# Shaping a minibinder for a DUF6968 domain protein

The target is a DUF6968 domain-containing protein from Sorangium cellulosum, and the sequence used here may be a single domain of it.

Target sequence: MDMHMSPRVLIRTLQMALGGSDVVCDIVVRIALPERDPVTGGDFRVLVEIGGFDEPYSRHVHGVDELQAFLAGCWLVPQILNALAPPGARLTWLGEDDLGFGASPAAAIPA

Its site combines a helical face (Gln68 to Leu84), a neighbouring strand (Tyr57 to Gly63) and surrounding loops. The binder, 87 residues long, meets it mainly through its own helices 2 and 3.

Starting binder: MKTAEEFRERAKAEARELVKGMPEEDQEFYIKKIERLIEALRRGRWLFKSKSQRESAIDNFVVIARNLVGEDVDVEEFRKFLREVLQ

The two are predicted to dock like this:
């Protein structure tokens, strides 16, 4: 079996329940592995994609190195989710309100 | 950035400007979302060390704001404010 069917992307699937409805939808978060910015050649970046809302989200987040770009992407995701969730929506992961984007190792590294 | 109260006052003013064209019954909900975005950016500004990082963060937040308030809304004052937040 060809295991290369998967892209170079880290994925988490969340569930969204809308207020006043028993419908549950998938919200899919994708964070690409870091790459050097091919335009500038200086900073690194990750592509952050979130699907399942009315409009898909797809934008790069930059960091001074691969790890910082990745951690910035992880930090950005809950900001996007909180902003784009419609009124009354409840997002969960593994049945819990904690979506797993809490304190990261970068938060423990001094600012 | 200046005092915490001054920041909150500026953030609320920017949020009100962004949502002013929306139906009145929706404005408070979206003001709160925009305020939360601005506060999140301020709290996370330590992540953004270079100009390129700061601009990419600003672009992401502008995209989020446009998704909330509409593609037709003038976001240039909001963008300038976000740049101040990251200084």
């Amino acid at each position: 079996m060809d295991m290369h069917m998967s892209p170079r992307v880290l994925i988490r699937t969340l569930q969204m329940a809308l207020g006043g409805s028993d419908v549950v939808c998938d919200i899919v978060v994708r964070i690409a592995l870091p790459e050097r910015d091919p335009v500038t050649g200086g900073d690194f970046r990750v592509l952050v994609e979130i699907g399942g809302f009315d409009e898909p989200y797809s934008r790069h987040v930059h960091g001074v190195d691969e790890l910082q770009a990745f951690l910035a992407g992880c930090w950005l995701v809950p900001q996007i989710l909180n902003a784009l969730a419609p009124p009354g929506a409840r997002l969960t992961w593994l049945g819990e309100d904690d979506l797993g984007f809490g304190a990261s190792p970068a938060a423990a590294i001094p600012a | 950035m200046k005092t915490a109260e001054e920041f909150r006052e500026r953030a609320k003013a920017e949020a009100r400007e962004l949502v002013k064209g929306m139906p009145e019954e929706d404005q408070e909900f979206y003001i709160k979302k925009i305020e939360r975005l601005i506060e999140a950016l301020r709290r996370g500004r330590w992540l953004f060390k270079s100009k390129s990082q700061r601009e990419s963060a600003i672009d992401n937040f502008v995209v989020i704001a446009r998704n909330l308030v509409g593609e037709d809304v003038d976001v240039e004052e909001f963008r300038k404010f976000l740049r101040e937040v990251l200084q």

All structures and binding outcomes here come from computation, not from experiment. In each round a script makes one or more swaps in the current lead, the best design so far, and the result is compared with that lead. Swaps are always in the binder, and target residues are marked as such.

## The target's helical face

Round 1. What happens with aspartate in place of Leu41 and methionine in place of Leu68?

Prediction: Computed binding goes down sharply. Position 41 still only grazes target Trp75, and Met68 rests on target Ala83 as leucine did. Elsewhere, losses include binder Phe61's contact with target Gln79. A charge beside the tryptophan may be unwelcome, but neither swap is tested alone.

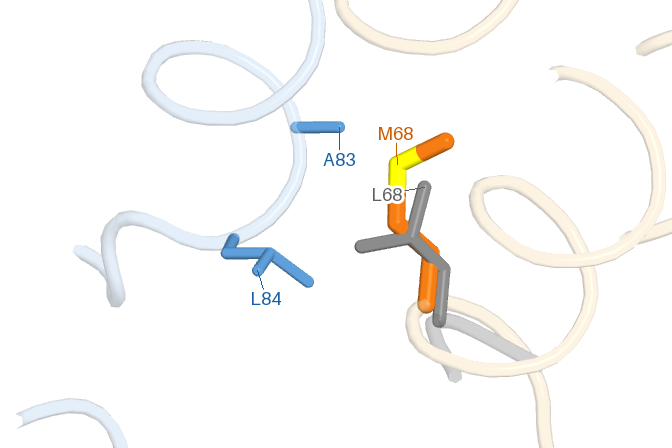
Methionine in place of Leu68 near target Ala83 and Leu84, with the old side chain gray, the new one orange and target residues blue. Only one of the repeated predictions is pictured each time, with dashes for its possible hydrogen bonds; the text follows the consensus of the predictions, so the two can differ.

Round 2. How does the binder fare with histidine in place of Phe61 and aspartate in place of Leu68?

Prediction: It is predicted to bind far more weakly, with no reliable placement on the target. In helix 3, Phe61 had covered target Trp75, Leu76 and Gln79, and Leu68 target Ala83. Both replacements are more polar, probably a poor match for this largely nonpolar surface.

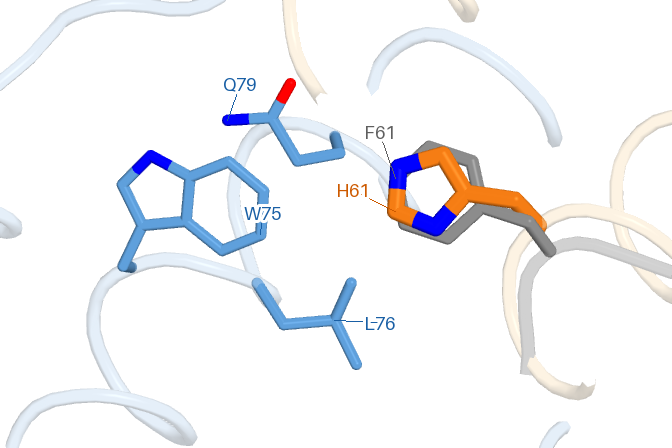
Histidine in place of Phe61, with target Trp75, Leu76 and Gln79.

Round 3. What does leucine in place of Gly44 do?

Prediction: This swap is predicted to impair binding severely. The glycine, in helix 2, only brushes target Trp75. With leucine the modelled complex becomes uncertain, leaving no contacts to explain why.

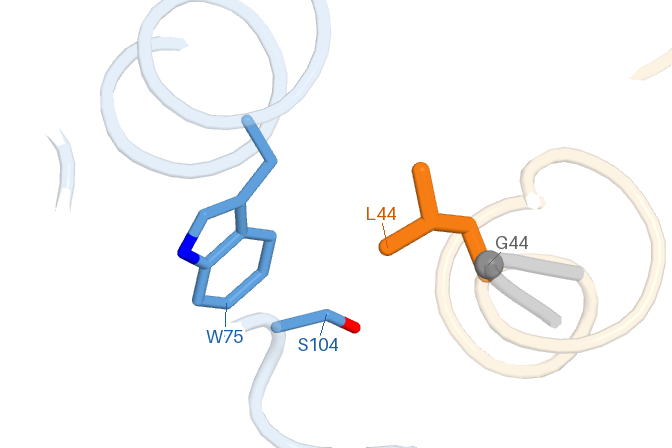
Leucine in place of Gly44, with target Trp75 and Ser104.

Round 4. What follows from tryptophan in place of Phe29, methionine in place of Leu37, tyrosine in place of Asn67 and glutamate in place of Leu68?

Prediction: Computed binding falls steeply, and no dependable complex emerges. Phe29 had leaned on target Pro87, and both leucines on target Ala83, while Asn67 made only glancing contact. Added bulk or the new charge could be responsible.

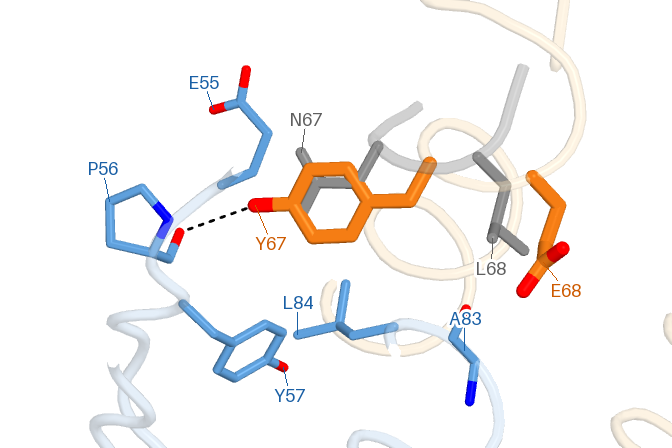
Tyrosine in place of Asn67 and glutamate in place of Leu68, with target Glu55, Pro56, Tyr57, Ala83 and Leu84.

## The target's strand and the helix beside it

Round 5. What is the effect of lysine in place of Gln53?

Prediction: Much weaker binding is predicted, with the binder's position left in doubt. Gln53, in helix 3, had hydrogen-bonded to both the backbone of target His62 and target Gln68. An amide can donate and accept hydrogen bonds, whereas lysine only donates, so it probably cannot maintain this bridge.

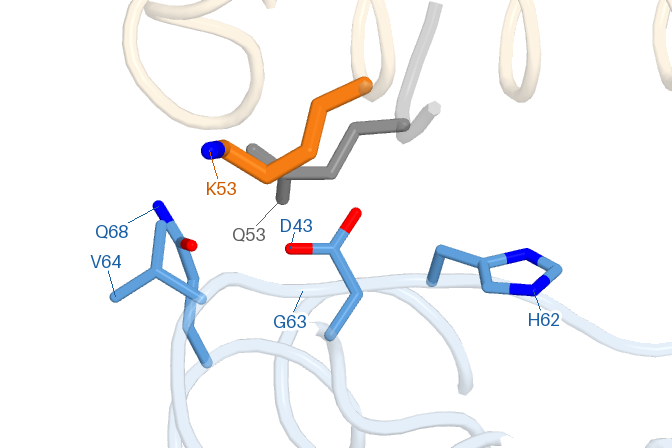
Lysine in place of Gln53, with target Asp43, His62, Gly63, Val64 and Gln68.

Round 6. What about methionine in place of Leu37 on its own?

Prediction: Computed binding goes down. Leucine sat against target Ala83, whereas methionine only skims Asn82 and Ala83 of the target. Binder Ala40 also loses target Gln79, though binder Arg36 gains a hydrogen bond to target Asn82. The branched leucine may seat helix 2 better.

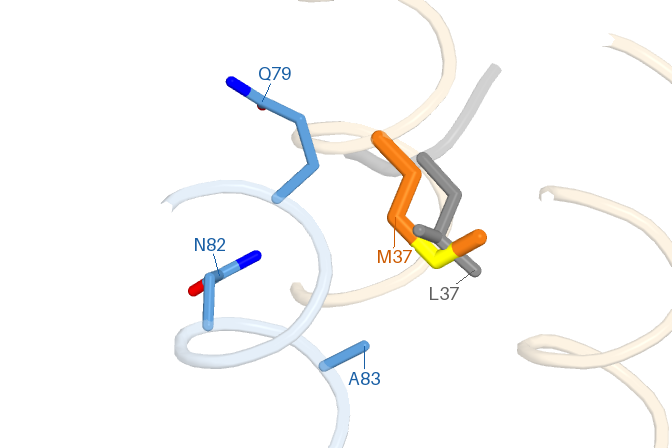
Methionine in place of Leu37, with target Gln79, Asn82 and Ala83.

Round 7. What comes of methionine in place of Ala40, glutamate in place of Gln53, serine in place of Asn60 and aspartate in place of Val63?

Prediction: The set is predicted to impair binding greatly and yields no trustworthy arrangement. Ala40 had touched target Gln79, while the other three lined the target strand, with Asn60 hydrogen-bonding to target Tyr57 and the backbone of target His60. Disturbing that row is a plausible cause, though no single swap can be blamed.

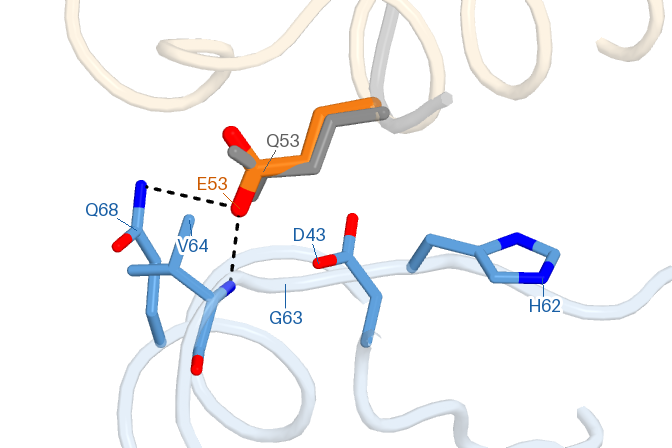
Glutamate in place of Gln53, with target Asp43, His62, Gly63, Val64 and Gln68.

Round 8. How do valine in place of Phe48 and lysine in place of Leu68 affect binding?

Prediction: Computed binding drops heavily, and the binder's placement is again uncertain. Phe48, in a loop, had rested on target Trp75. Valine has less reach, and lysine brings charge to the contact with target Ala83; either could matter.

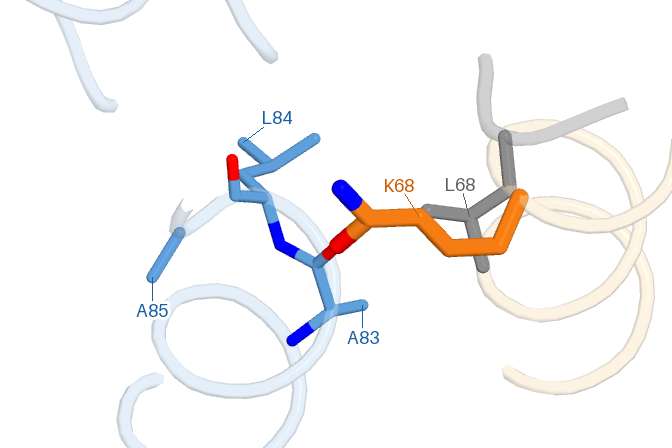
Lysine in place of Leu68, with target Ala83, Leu84 and Ala85.

Round 9. What does aspartate in place of Val63 do alone?

Prediction: The binder is predicted to bind more weakly. Valine lay against target Tyr57 and Arg59. Aspartate forms a salt bridge with that arginine but leaves the tyrosine, and binder Asn60 and Ile64 also lose contacts with it. The ion pair apparently cannot repay the lost fit around the ring.

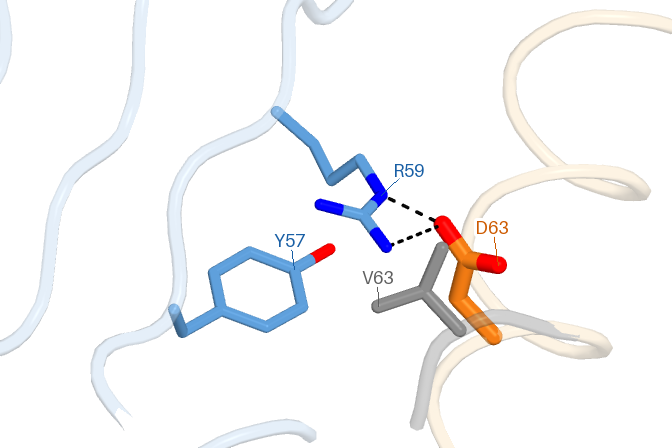
Aspartate in place of Val63, with target Tyr57 and Arg59.

Round 10. What changes with asparagine in place of Ser56?

Prediction: Computed binding goes up strongly. Serine, in helix 3, hydrogen-bonded to the backbone of target His62. Asparagine keeps that bond, adds one to the backbone of target His60 and settles against target Val61. Its longer amide seems well matched to the strand's exposed backbone, outweighing binder Leu37's lost contact with target Ala83. This design becomes the current lead.

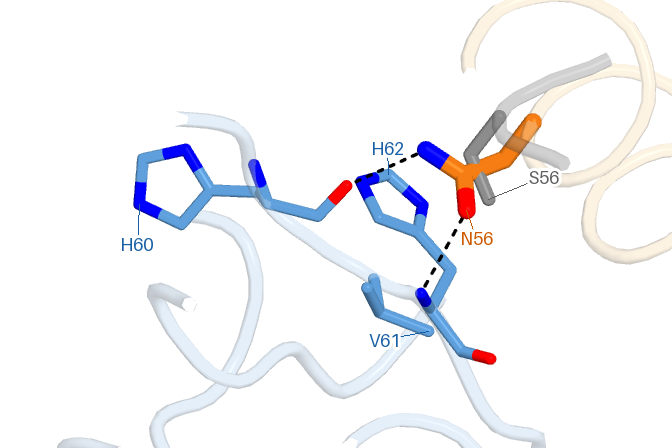
Asparagine in place of Ser56, with target His60, Val61 and His62.

## The rim and the target's loops

Round 11. What happens with alanine in place of Arg43 and glutamate in place of Lys80?

Prediction: Computed binding stays about level. Neither position, in helices 2 and 4 respectively, touches the target consistently before or after, which probably explains the indifference. The swaps are not kept.

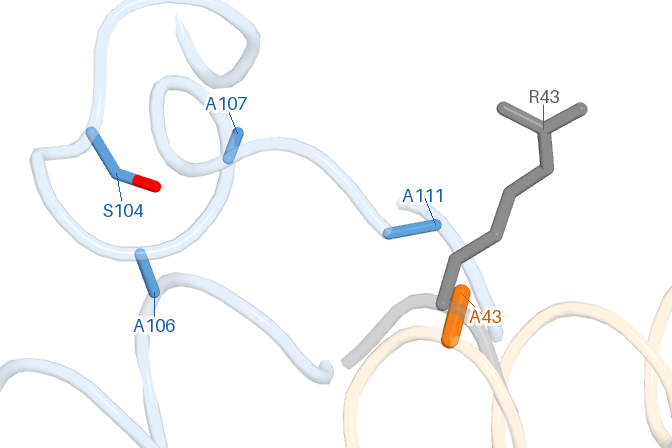
Alanine in place of Arg43, with target Ser104, Ala106, Ala107 and Ala111.

Round 12. What results from lysine in place of Tyr30, glutamine in place of Arg36, phenylalanine in place of Leu47 and glutamine in place of Asn67?

Prediction: Together they are predicted to improve binding. Position 47, at the end of helix 2, keeps its backbone hydrogen bond to target Gln68 but trades target Trp75 for a patch formed by target Gln68, Leu71, Ala72 and Pro105, plausibly a good seat for a flat ring. Gln36 gains a hydrogen bond to target Asn82, position 67 stays against target Leu84, and position 30 makes no lasting contact. The credit cannot be divided, and all four swaps enter the current lead.

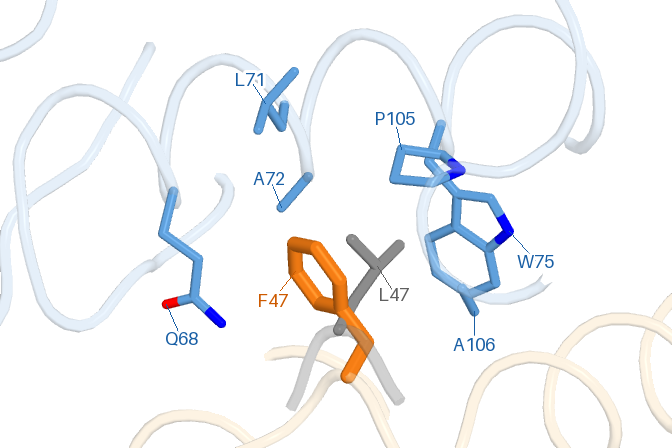
Phenylalanine in place of Leu47, with target Gln68, Leu71, Ala72, Trp75, Pro105 and Ala106.

Round 13. What about leucine in place of both Phe29 and Phe48?

Prediction: Little change in binding is predicted. The leucines preserve the contacts with target Pro87 and Trp75 respectively, suggesting that these spots need nonpolar bulk more than a ring. The current lead keeps its phenylalanines.

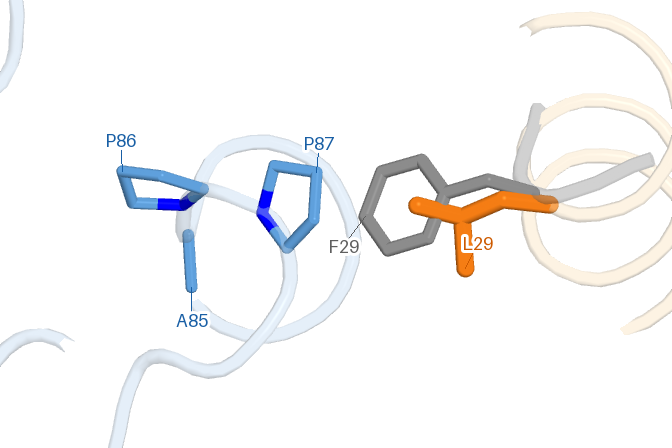
Leucine in place of Phe29, with target Ala85, Pro86 and Pro87.

## Along binder helix 3

Round 14. How does the design fare with leucine in place of Phe47, lysine in place of Asn56, serine in place of Asn60 and isoleucine in place of Val63?

Prediction: It is predicted to bind much more weakly. Lys56 gains a salt bridge to target Asp43, but positions 56, 60 and 53 all lose their hydrogen bonds to the strand's backbone. Leu47 gives up target Leu71 and Pro105, and Ile63 gives up target Tyr57. The broken strand network is a likely contributor.

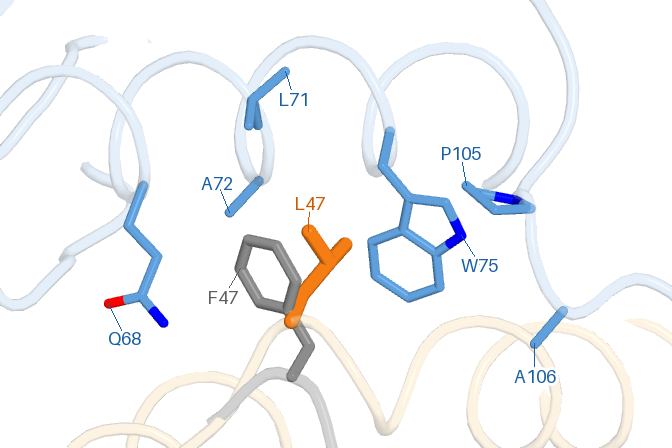
Leucine in place of Phe47, with target Gln68, Leu71, Ala72, Trp75, Pro105 and Ala106.

Round 15. What does threonine in place of Val63 do?

Prediction: Computed binding hardly moves. Threonine, shaped much like valine, still lies against target Tyr57 and Arg59 and adds a hydrogen bond to the arginine. Shape seems to count for more than that bond, and valine stays.

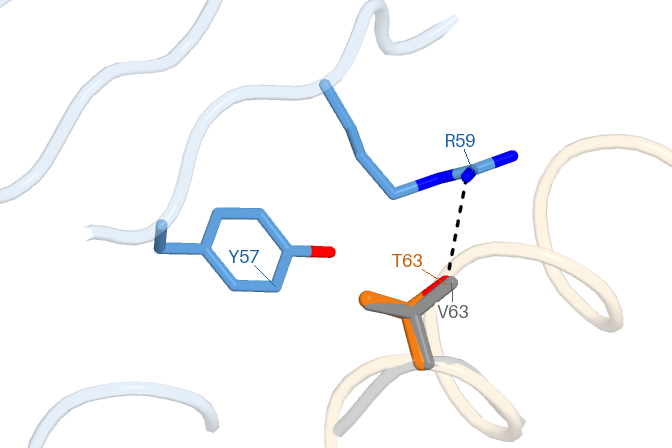
Threonine in place of Val63, with target Tyr57 and Arg59.

Round 16. What follows from arginine in place of Gln36, alanine in place of Leu41, aspartate in place of Lys49 and glutamine in place of Asn60?

Prediction: These swaps are predicted to impair binding badly. Arg36 still bonds to target Asn82, but Ala41 loses a faint touch on target Trp75 and Asp49 leaves target Val64. Gln60 contacts target Val61 and Leu76 without asparagine's hydrogen bonds to target Tyr57 and His60. It may be too long for them, though its share of the loss is unknown.

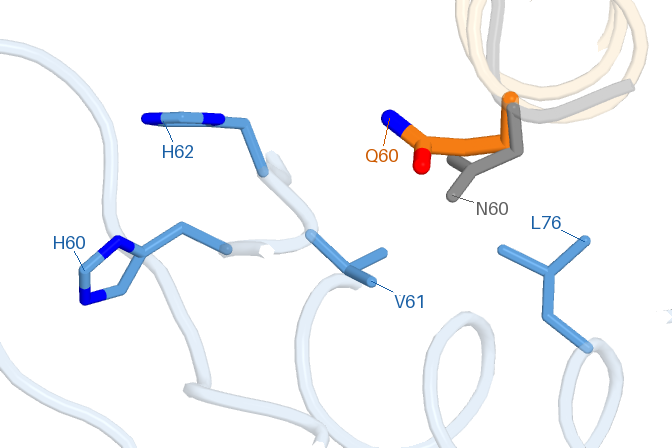
Glutamine in place of Asn60, with target His60, Val61, His62 and Leu76 and the old binder laid onto the new pose.

Round 17. What is the effect of aspartate in place of Glu71?

Prediction: Binding is predicted to be essentially unchanged. The shorter loop residue no longer sits close to the like charge of target Glu55, so that repulsion was probably minor. The swap is not carried forward.

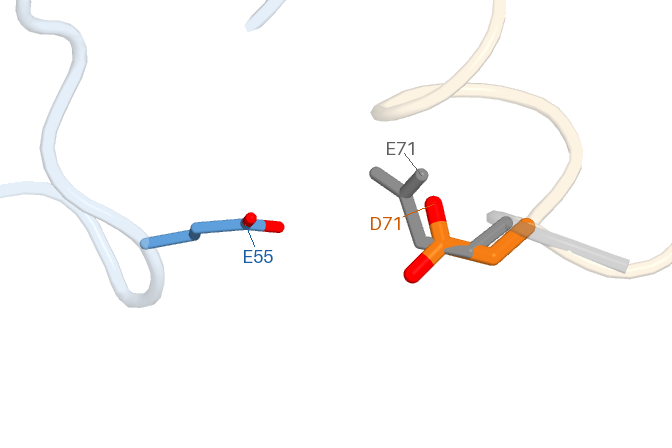
Aspartate in place of Glu71, with target Glu55.

## Around target Trp75

Round 18. What happens with alanine in place of Gly44 and valine in place of Ala65?

Prediction: The binder is predicted to bind more tightly. Alanine turns glycine's glancing touch on target Trp75 into real packing, and it generally favors a helix. Position 65 has no steady contact with the target either way, but could act through the binder's fold, so the gain belongs to the pair. Both join the current lead.

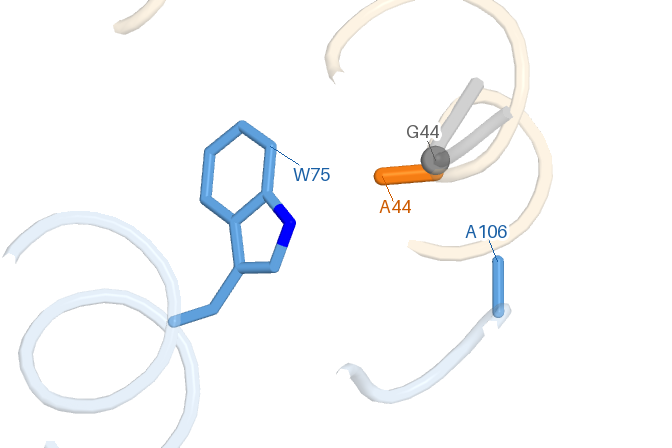
Alanine in place of Gly44, with target Trp75 and Ala106.

Round 19. What comes of tyrosine in place of Ala44 and tryptophan in place of Phe61?

Prediction: Computed binding goes down. Tyr44 keeps target Trp75 and also reaches target Ser104 and Ala106, while Trp61 has the same partners as phenylalanine. However, binder Leu37 loses target Gln79, and binder Asn60 slips off target Arg59. The larger rings may shift the helices, and neither is kept.

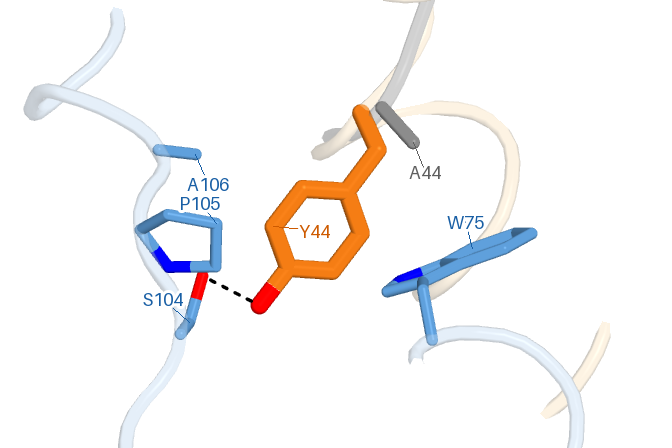
Tyrosine in place of Ala44, with target Trp75, Ser104, Pro105 and Ala106.

## What this target wants from a binder

The best design overall comes from round 18. It carries Lys30, Gln36, Ala44, Phe47, Asn56, Val65 and Gln67, has a confidently modelled interface, and is predicted to bind far more tightly than the starting binder.

Final binder: MKTAEEFRERAKAEARELVKGMPEEDQEFKIKKIEQLIEALRRARWFFKSKSQRENAIDNFVVIVRQLVGEDVDVEEFRKFLREVLQ

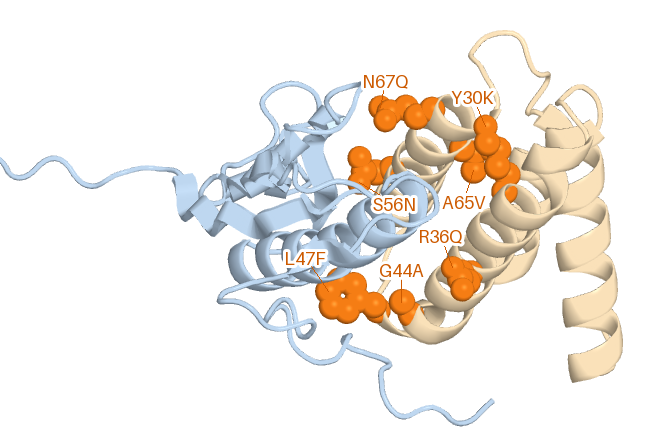
The whole final complex, with the target pale blue, the binder pale orange and side chains that differ from the start as orange spheres.

Along the target strand, the predictions favor neutral amides that hydrogen-bond to the backbone: binder Gln53, Asn56 and Asn60. Asn56 is the clearest gain from a single swap. Beside them, position 63 suits valine or threonine against target Tyr57 and Arg59.

On the helical face, they favor fitted nonpolar side chains: binder Phe61 over target Trp75, Leu76 and Gln79, and binder Leu37 and Leu68 at target Ala83. Binder Ala44 by target Trp75, Phe47 by target Leu71 and Pro105, and Gln36 at target Asn82 also appear favorable, though each arrives with other swaps. Binder positions 29 and 48 accept phenylalanine or leucine.

The predictions argue against lysine at binder position 53, methionine at 37, large side chains at 44, and salt bridges gained at the expense of packing or backbone hydrogen bonds. Charge at 68 also looks risky, although it is only tried in combination.